Reshaping a minibinder against an Escherichia coli glycosyltransferase

The surface this binder covers on an Escherichia coli glycosyltransferase is a spread of strands and neighbouring helices, largely hydrophobic but dotted with aspartates and other polar residues. The 85-residue minibinder meets it with strands, a long loop and a helix. None of these binders has been made or assayed, so structures and binding effects alike are computed.

Target sequence: MSQLNDSDIILFEYNFHYQNIRSKNTLDIAFGIDRNFLFGCGVAIASILLNNREISCEFHVFTDYISDKDKLYFSDLAKQYNSRIKIYVINCHKLKSLPSTKN

Starting binder: MDEDDSLFIIPISPAQAKGREELIPVVLEFGKREIRATFLPVDEDDDNFLNLSDLPLEVQNVLFRRIGLPPLKSKDDARAFVRIR

Each variant is built on and compared with the template, the best design so far. Residues belong to the binder unless marked as the target's.

What happens when the starting design takes the loop mutations L52N and R79T? The pair is predicted to be harmful, and no reliable binding pose emerges. Leu52 rests against target Gly32 and Phe62, whereas Arg79 has no lasting contact. Polar asparagine is a poor partner for an aromatic ring, making L52N the likelier cause, though it is not tested alone.

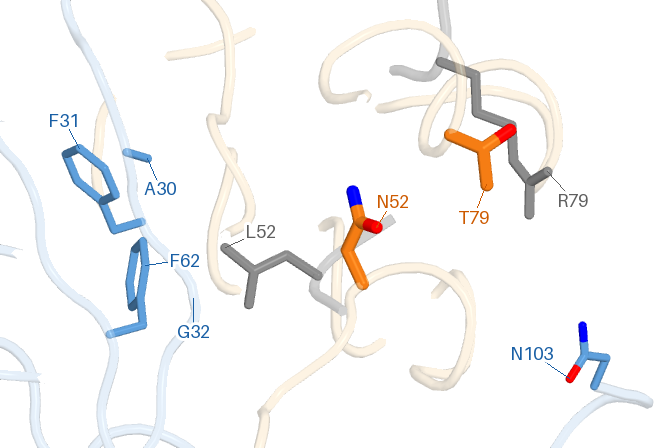
L52N and R79T near target Gly32 and Phe62, with old side chains gray, new ones orange and target residues blue. The close-ups each come from a single predicted structure, whose polar contacts are dashed; the text goes by what most predictions agree on, which may be fewer bonds.

How does A37Y, in the third strand, fare with the loop mutation L50T? The modelled interaction gets weaker, and the binder's placement becomes uncertain. In the template, Ala37 sits against target Ile48, and Leu50 against target Gly32 and Leu95. Tyrosine may be too big for alanine's space, or threonine too short and polar to replace leucine.

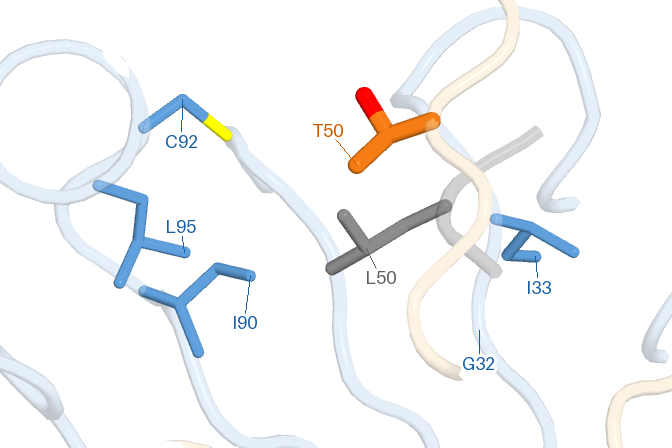
L50T with target Gly32, Ile33, Ile90, Cys92 and Leu95.

What does L40F do in the long loop? It is predicted to be harmless, with no real gain, so the template stays. Leu40 touches target Val43, and the phenylalanine also reaches target Phe37 and Gly40. Meanwhile Ile67 loses touch with target Asp28. The site seems to have room for a ring without needing one.

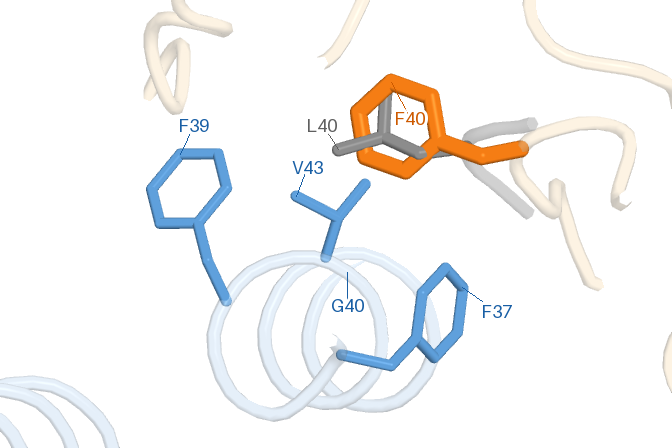
L40F with target Phe37, Phe39, Gly40 and Val43.

What follows from R33N in the third strand? This single mutation is predicted to be harmful, leaving no dependable pose. Arg33 only grazes target Asn25 and Leu27, so its contacts do not explain the loss. Its length or charge may support the binder's own structure.

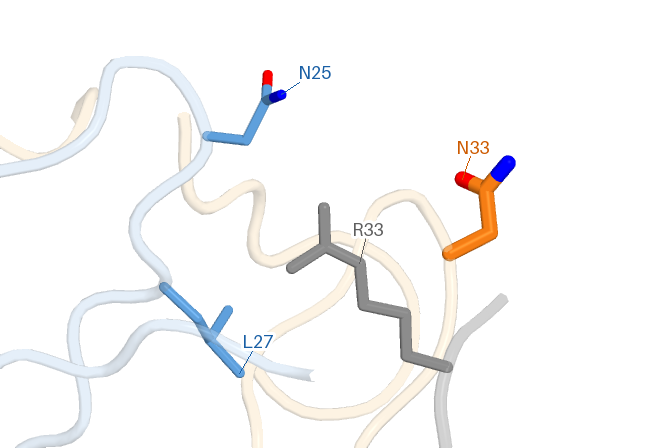
R33N near target Asn25 and Leu27, with the variant laid onto the earlier design's pose.

Do the loop mutations I12K and D47N make a difference? The modelled interaction stays about the same, and neither is kept. Position 12 has no stable target contact before or after, and position 47 only brushes target Asp34. Asn48 gains a hydrogen bond to that aspartate, and Asn48 and Phe49 meet target Phe37, while Ile67 leaves target Asp28. Extra contacts need not add up to an advantage.

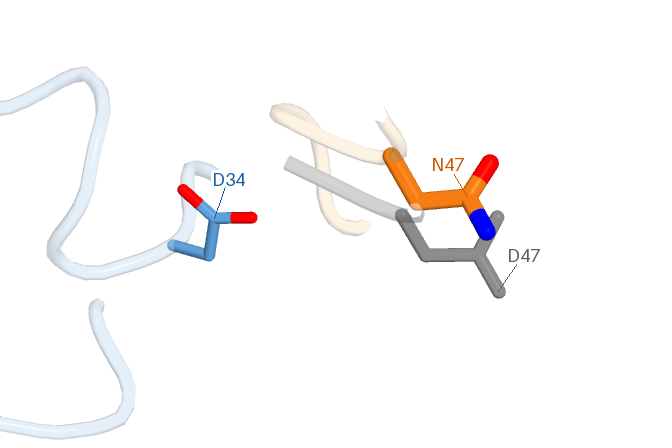
D47N beside target Asp34.

What about D4S and D46R, both in loops? Together they are predicted to be helpful, and the variant becomes the template. Position 4 makes no lasting contact either way. Asp46 lies close to the like charge of target Asp34, whereas Arg46 leans on target Asn36. Phe49 also gains target Phe37, and Leu50 gains target Thr63 and Cys92. Relief of repulsion is a plausible reason, although the mutations are not separated.

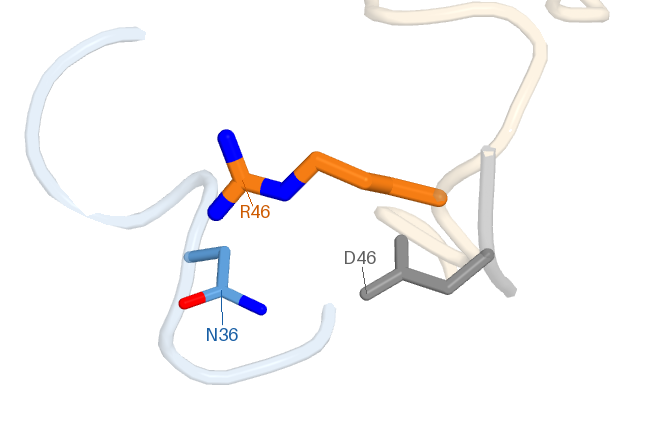
D46R beside target Asn36.

How does the long loop respond to F49T? The modelled interaction gets stronger, and Thr49 is carried forward. Phe49 lies against target Ile33 and Phe37, while threonine hydrogen bonds to target Asp34 through both backbone and side chain. The loop rearranges: Asn48 and Leu50 give up backbone pairings, Asn48 bonds to the backbone of target Gly32 and meets target Ile33, and Arg46 reaches target Phe37. A polar residue apparently suits this spot better than a ring.

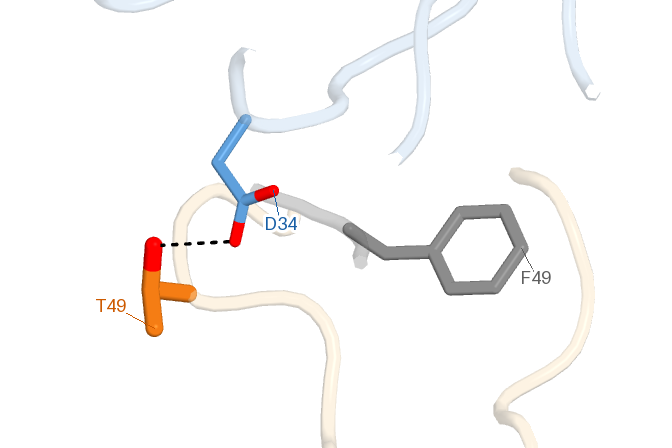
F49T beside target Asp34, with the old binder laid onto the new pose.

What comes of combining the loop mutations S6D and R46L? They are predicted to be very harmful, and the pose shifts. Ser6 skims target Thr26, Leu27 and Asp28, but Asp6 ends up barely reaching target Asn51. Leu46 keeps target Asn36 and loses target Phe37, and Asn48 loses its bonds to the target backbone. Repulsion between Asp6 and target Asp28 could contribute, as could losing arginine's charge near target Asp34.

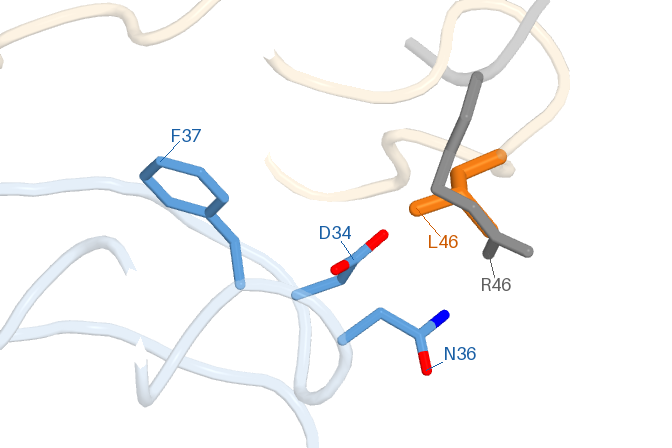
R46L with target Asp34, Asn36 and Phe37.

Where do P11L and L50N, also in loops, leave the design? The pair is predicted to be harmless but is not adopted. Pro11 touches target Ile33, while Leu11 scarcely reaches target Gly32. Leu50 contacts target Ile33, Thr63, Ile90 and Cys92, while Asn50 holds no steady contact. The contacts do not explain why this costs so little, but leucine appears dispensable in this setting.

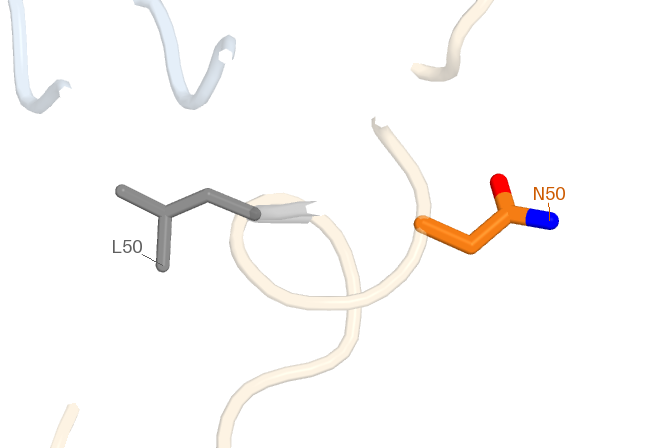
L50N, with the old binder laid onto the new pose and no target residue close enough to draw.

What if L40F returns alongside F8Y in the first strand? The modelled interaction gets weaker. Leucine and phenylalanine at position 40 both cover target Phe39, Gly40 and Val43. Phe8 rests on target Ala30, whereas Tyr8 pairs its backbone with target Asp28 and Ala30. Since L40F alone changes little on an earlier template, suspicion falls on tyrosine, though its contacts reveal no clear fault.

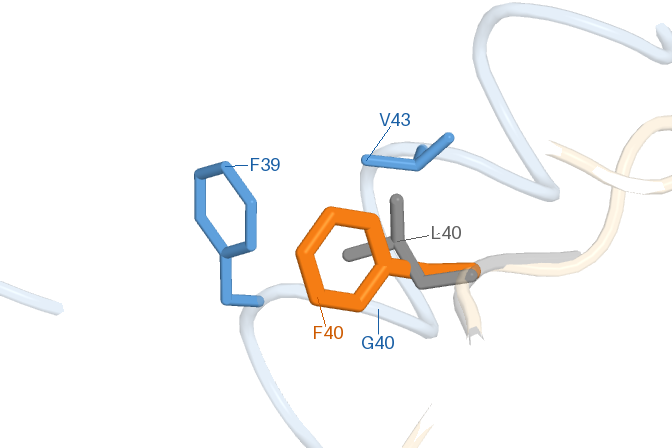
L40F with target Phe39, Gly40 and Val43.

How does F8R fare with the loop mutation V42D? This variant is predicted to be harmful. Arg8 hardly touches target Ala30, where phenylalanine fits closely, and Asp42 replaces valine against target Phe37. Asn48 also loses target Ile33 and its bond to the backbone of target Asp34. Both mutations put a charge beside a nonpolar residue, which may cost water contacts without offering a partner in return.

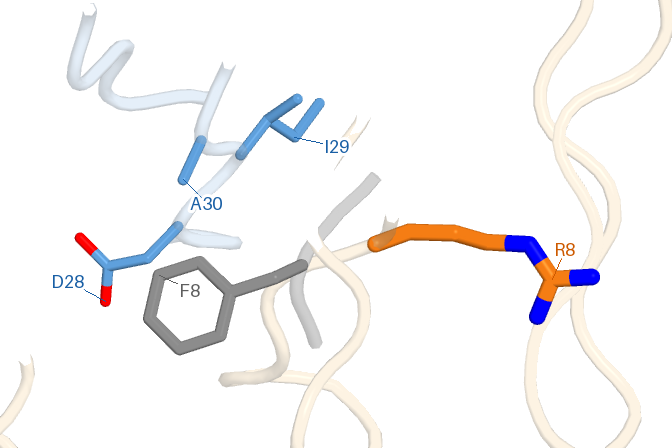
F8R with target Asp28, Ile29 and Ala30.

What is the effect of the loop mutation P14L with R33D? The modelled interaction gets much weaker, with no trustworthy pose. Pro14 has no regular target contact, while Arg33 lies against target Leu27 in this template. The result echoes R33N and suggests that a short side chain serves poorly here, though removing proline might also loosen the binder.

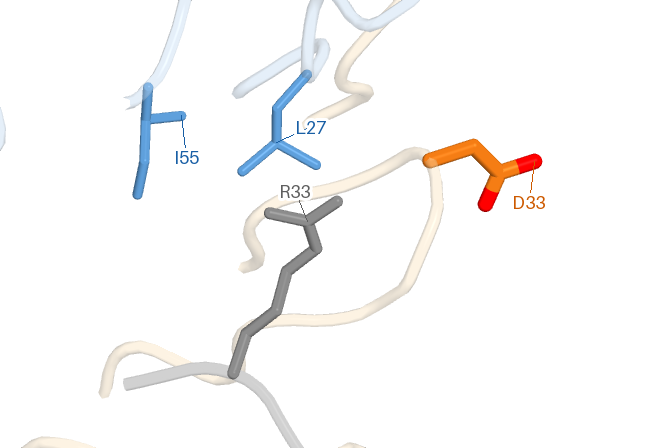
R33D near target Leu27 and Ile55, with the variant laid onto the earlier design's pose.

What does I35F do in the third strand? It is predicted to be harmful. Ile35 nestles against target Ile48, whereas the ring contacts target Leu27, Asn52 and Ile55 instead. Arg46 also loses target Phe37. The branched aliphatic shape probably fits here better than a broad, flat ring.

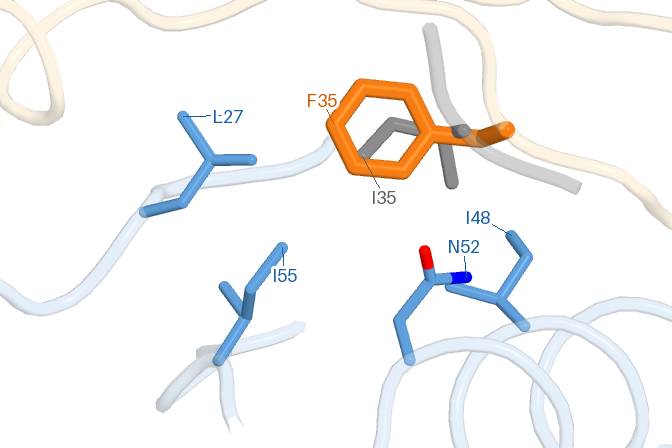
I35F with target Leu27, Ile48, Asn52 and Ile55.

How do F8L and the loop mutation D54N perform together? The modelled interaction gets stronger, and both enter the template. In place of phenylalanine's packing on target Ala30, Leu8 makes backbone hydrogen bonds with target Asp28 and Ala30. Position 54 has no steady contact either way. Ile12 gains target Phe31, Pro56 target Ser100 and Val59 target Leu98, although Arg46 and Thr49 lose contacts. Tyr8 makes the same backbone bonds, so those alone cannot explain the gain; leucine's smaller size or the removed charge may matter.

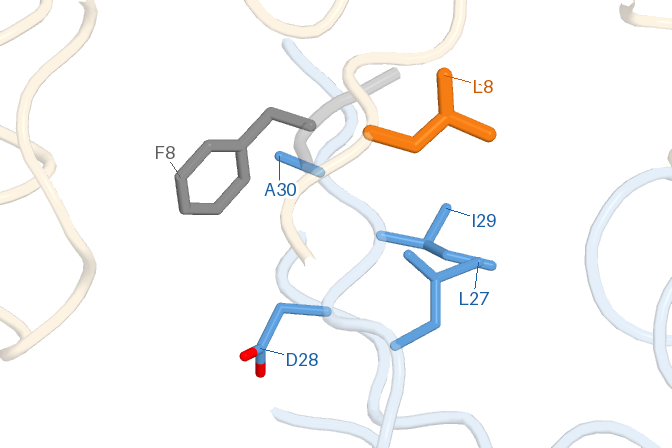
F8L with target Leu27, Asp28, Ile29 and Ala30.

What happens with S6R and R33Q? The combination is predicted to be harmful. Ser6 now pairs its backbone with target Asp28, but Arg6 merely skims that region despite its complementary charge. Gln33, like arginine, only grazes target Ile55, and the recent contacts of Ile12 and Pro56 disappear. Disturbed strand pairing or the loss of Arg33 could be responsible.

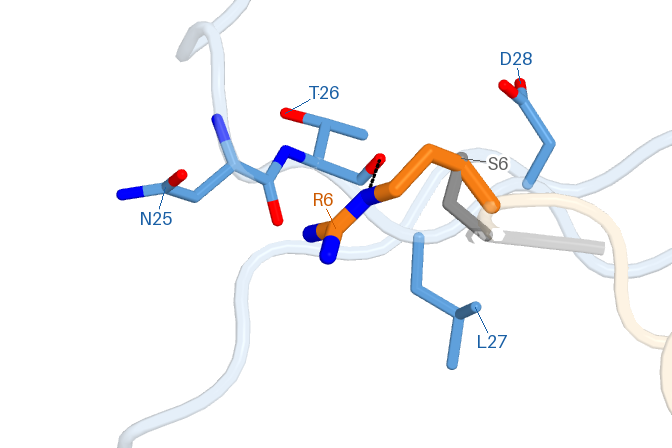
S6R with target Asn25, Thr26, Leu27 and Asp28.

What results from L8F together with R33N? The modelled interaction gets far weaker, and no convincing pose remains. The template's Leu8 pairs with the backbone of target Asp28 and Ala30, while Arg33 barely reaches target Leu27 and Ile55. R33N alone also unsettles the starting design, so it may account for much of this loss.

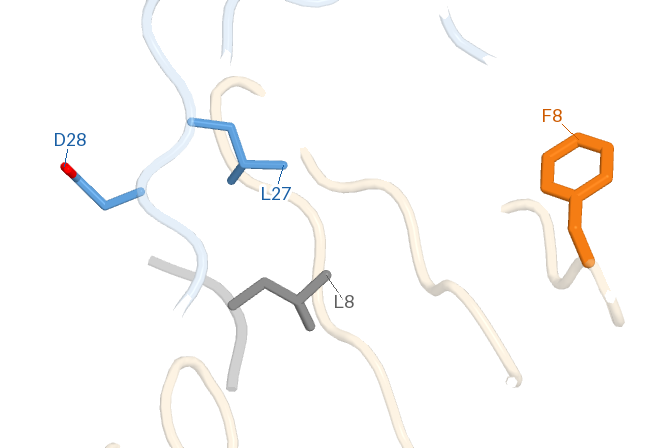
L8F near target Leu27 and Asp28, with the variant laid onto the earlier design's pose.

How does L52T combine with L63Y in the helix? The pair is predicted to be strongly harmful, and the binder shifts. Both leucines press on target Phe62. Thr52 barely reaches it or target Gly32, while Tyr63 keeps it and extends to target Ile10 and Ile90. Phe64 loses target Phe62 and Val59 loses target Leu98, although Arg46 gains a salt bridge to target Asp34. Shrinking one side chain and enlarging the other probably spoils a shared hydrophobic fit.

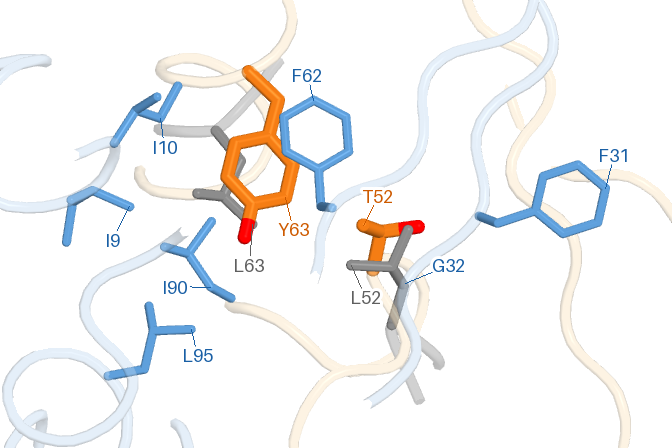
L63Y and L52T with target Ile10, Gly32, Phe62 and Ile90.

What do T49E and N51E bring to the long loop? They are predicted to be helpful, and both are kept. Thr49 by now only brushes target Asp34, whereas Glu49 lies against it and bonds to it through the binder's backbone. Position 51 just grazes target Gly32 either way. Arg46 regains target Phe37, Leu50 meets target Asp34 and Leu52 meets target Ala30. Glutamate beside aspartate would ordinarily repel, so a better-seated loop is a likelier explanation than charge.

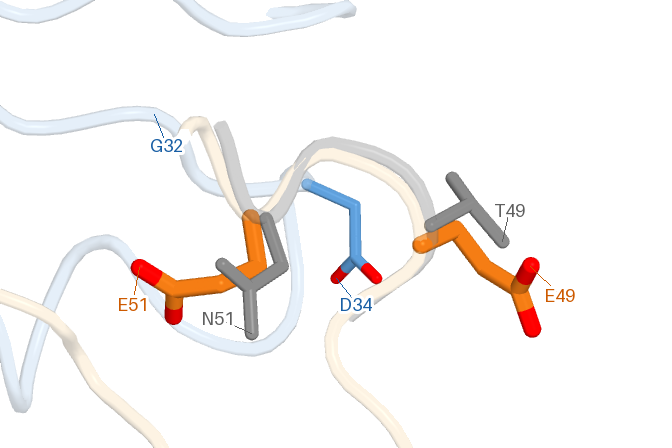
T49E and N51E with target Gly32 and Asp34.

What of the loop mutations D2E and E51L? The modelled interaction gets weaker, and the template stands. Position 2 has no stable contact in either form, and Leu51 touches target Gly32 as lightly as glutamate does. Contacts leave this unexplained, though a largely exposed position may favor a polar residue.

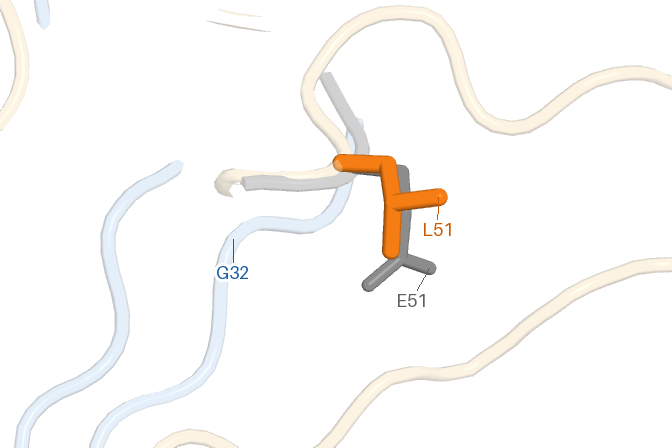
E51L beside target Gly32.

The best design carries D4S, F8L, D46R, T49E, N51E and D54N, with position 49 reached by way of F49T. Its modelled interaction is much stronger than the starting design's, and its interface is predicted with confidence.

Final binder: MDESDSLLIIPISPAQAKGREELIPVVLEFGKREIRATFLPVDEDRDNELELSNLPLEVQNVLFRRIGLPPLKSKDDARAFVRIR

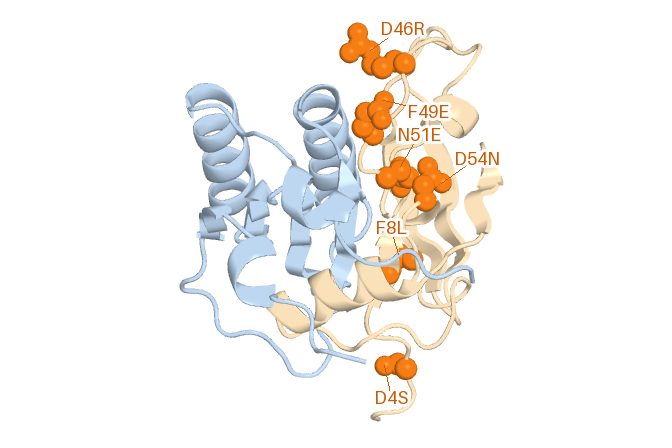
The final complex, with the target pale blue, the binder pale orange and side chains that differ from the start as orange spheres.

The predictions favor a binder that pairs Ser6, Leu8 and Ile10 with the target backbone at Asp28 and Ala30, with leucine the best side chain tried at position 8. Hydrophobic residues carry much of the rest. Leu52, Leu63, Phe64 and Ile67 surround target Phe62, Ile35 and Ala37 meet target Ile48, and Ile12 and Val42 cover target Phe37. Position 40 accepts leucine or phenylalanine, and Leu50 appears replaceable in at least one setting despite its broad contact.

Near target Asp34, the predictions favor arginine at position 46, Asn48 bonding to the target backbone, and a polar residue at position 49 whose backbone can reach the aspartate. They also favor keeping Arg33, however slight its contact, and disfavor phenylalanine at position 35. On the less certain evidence of paired mutations, they argue against charges at positions 6, 8 and 42, tyrosine at 8, 37 or 63, leucine at 46 or 51, and short polar residues at 52.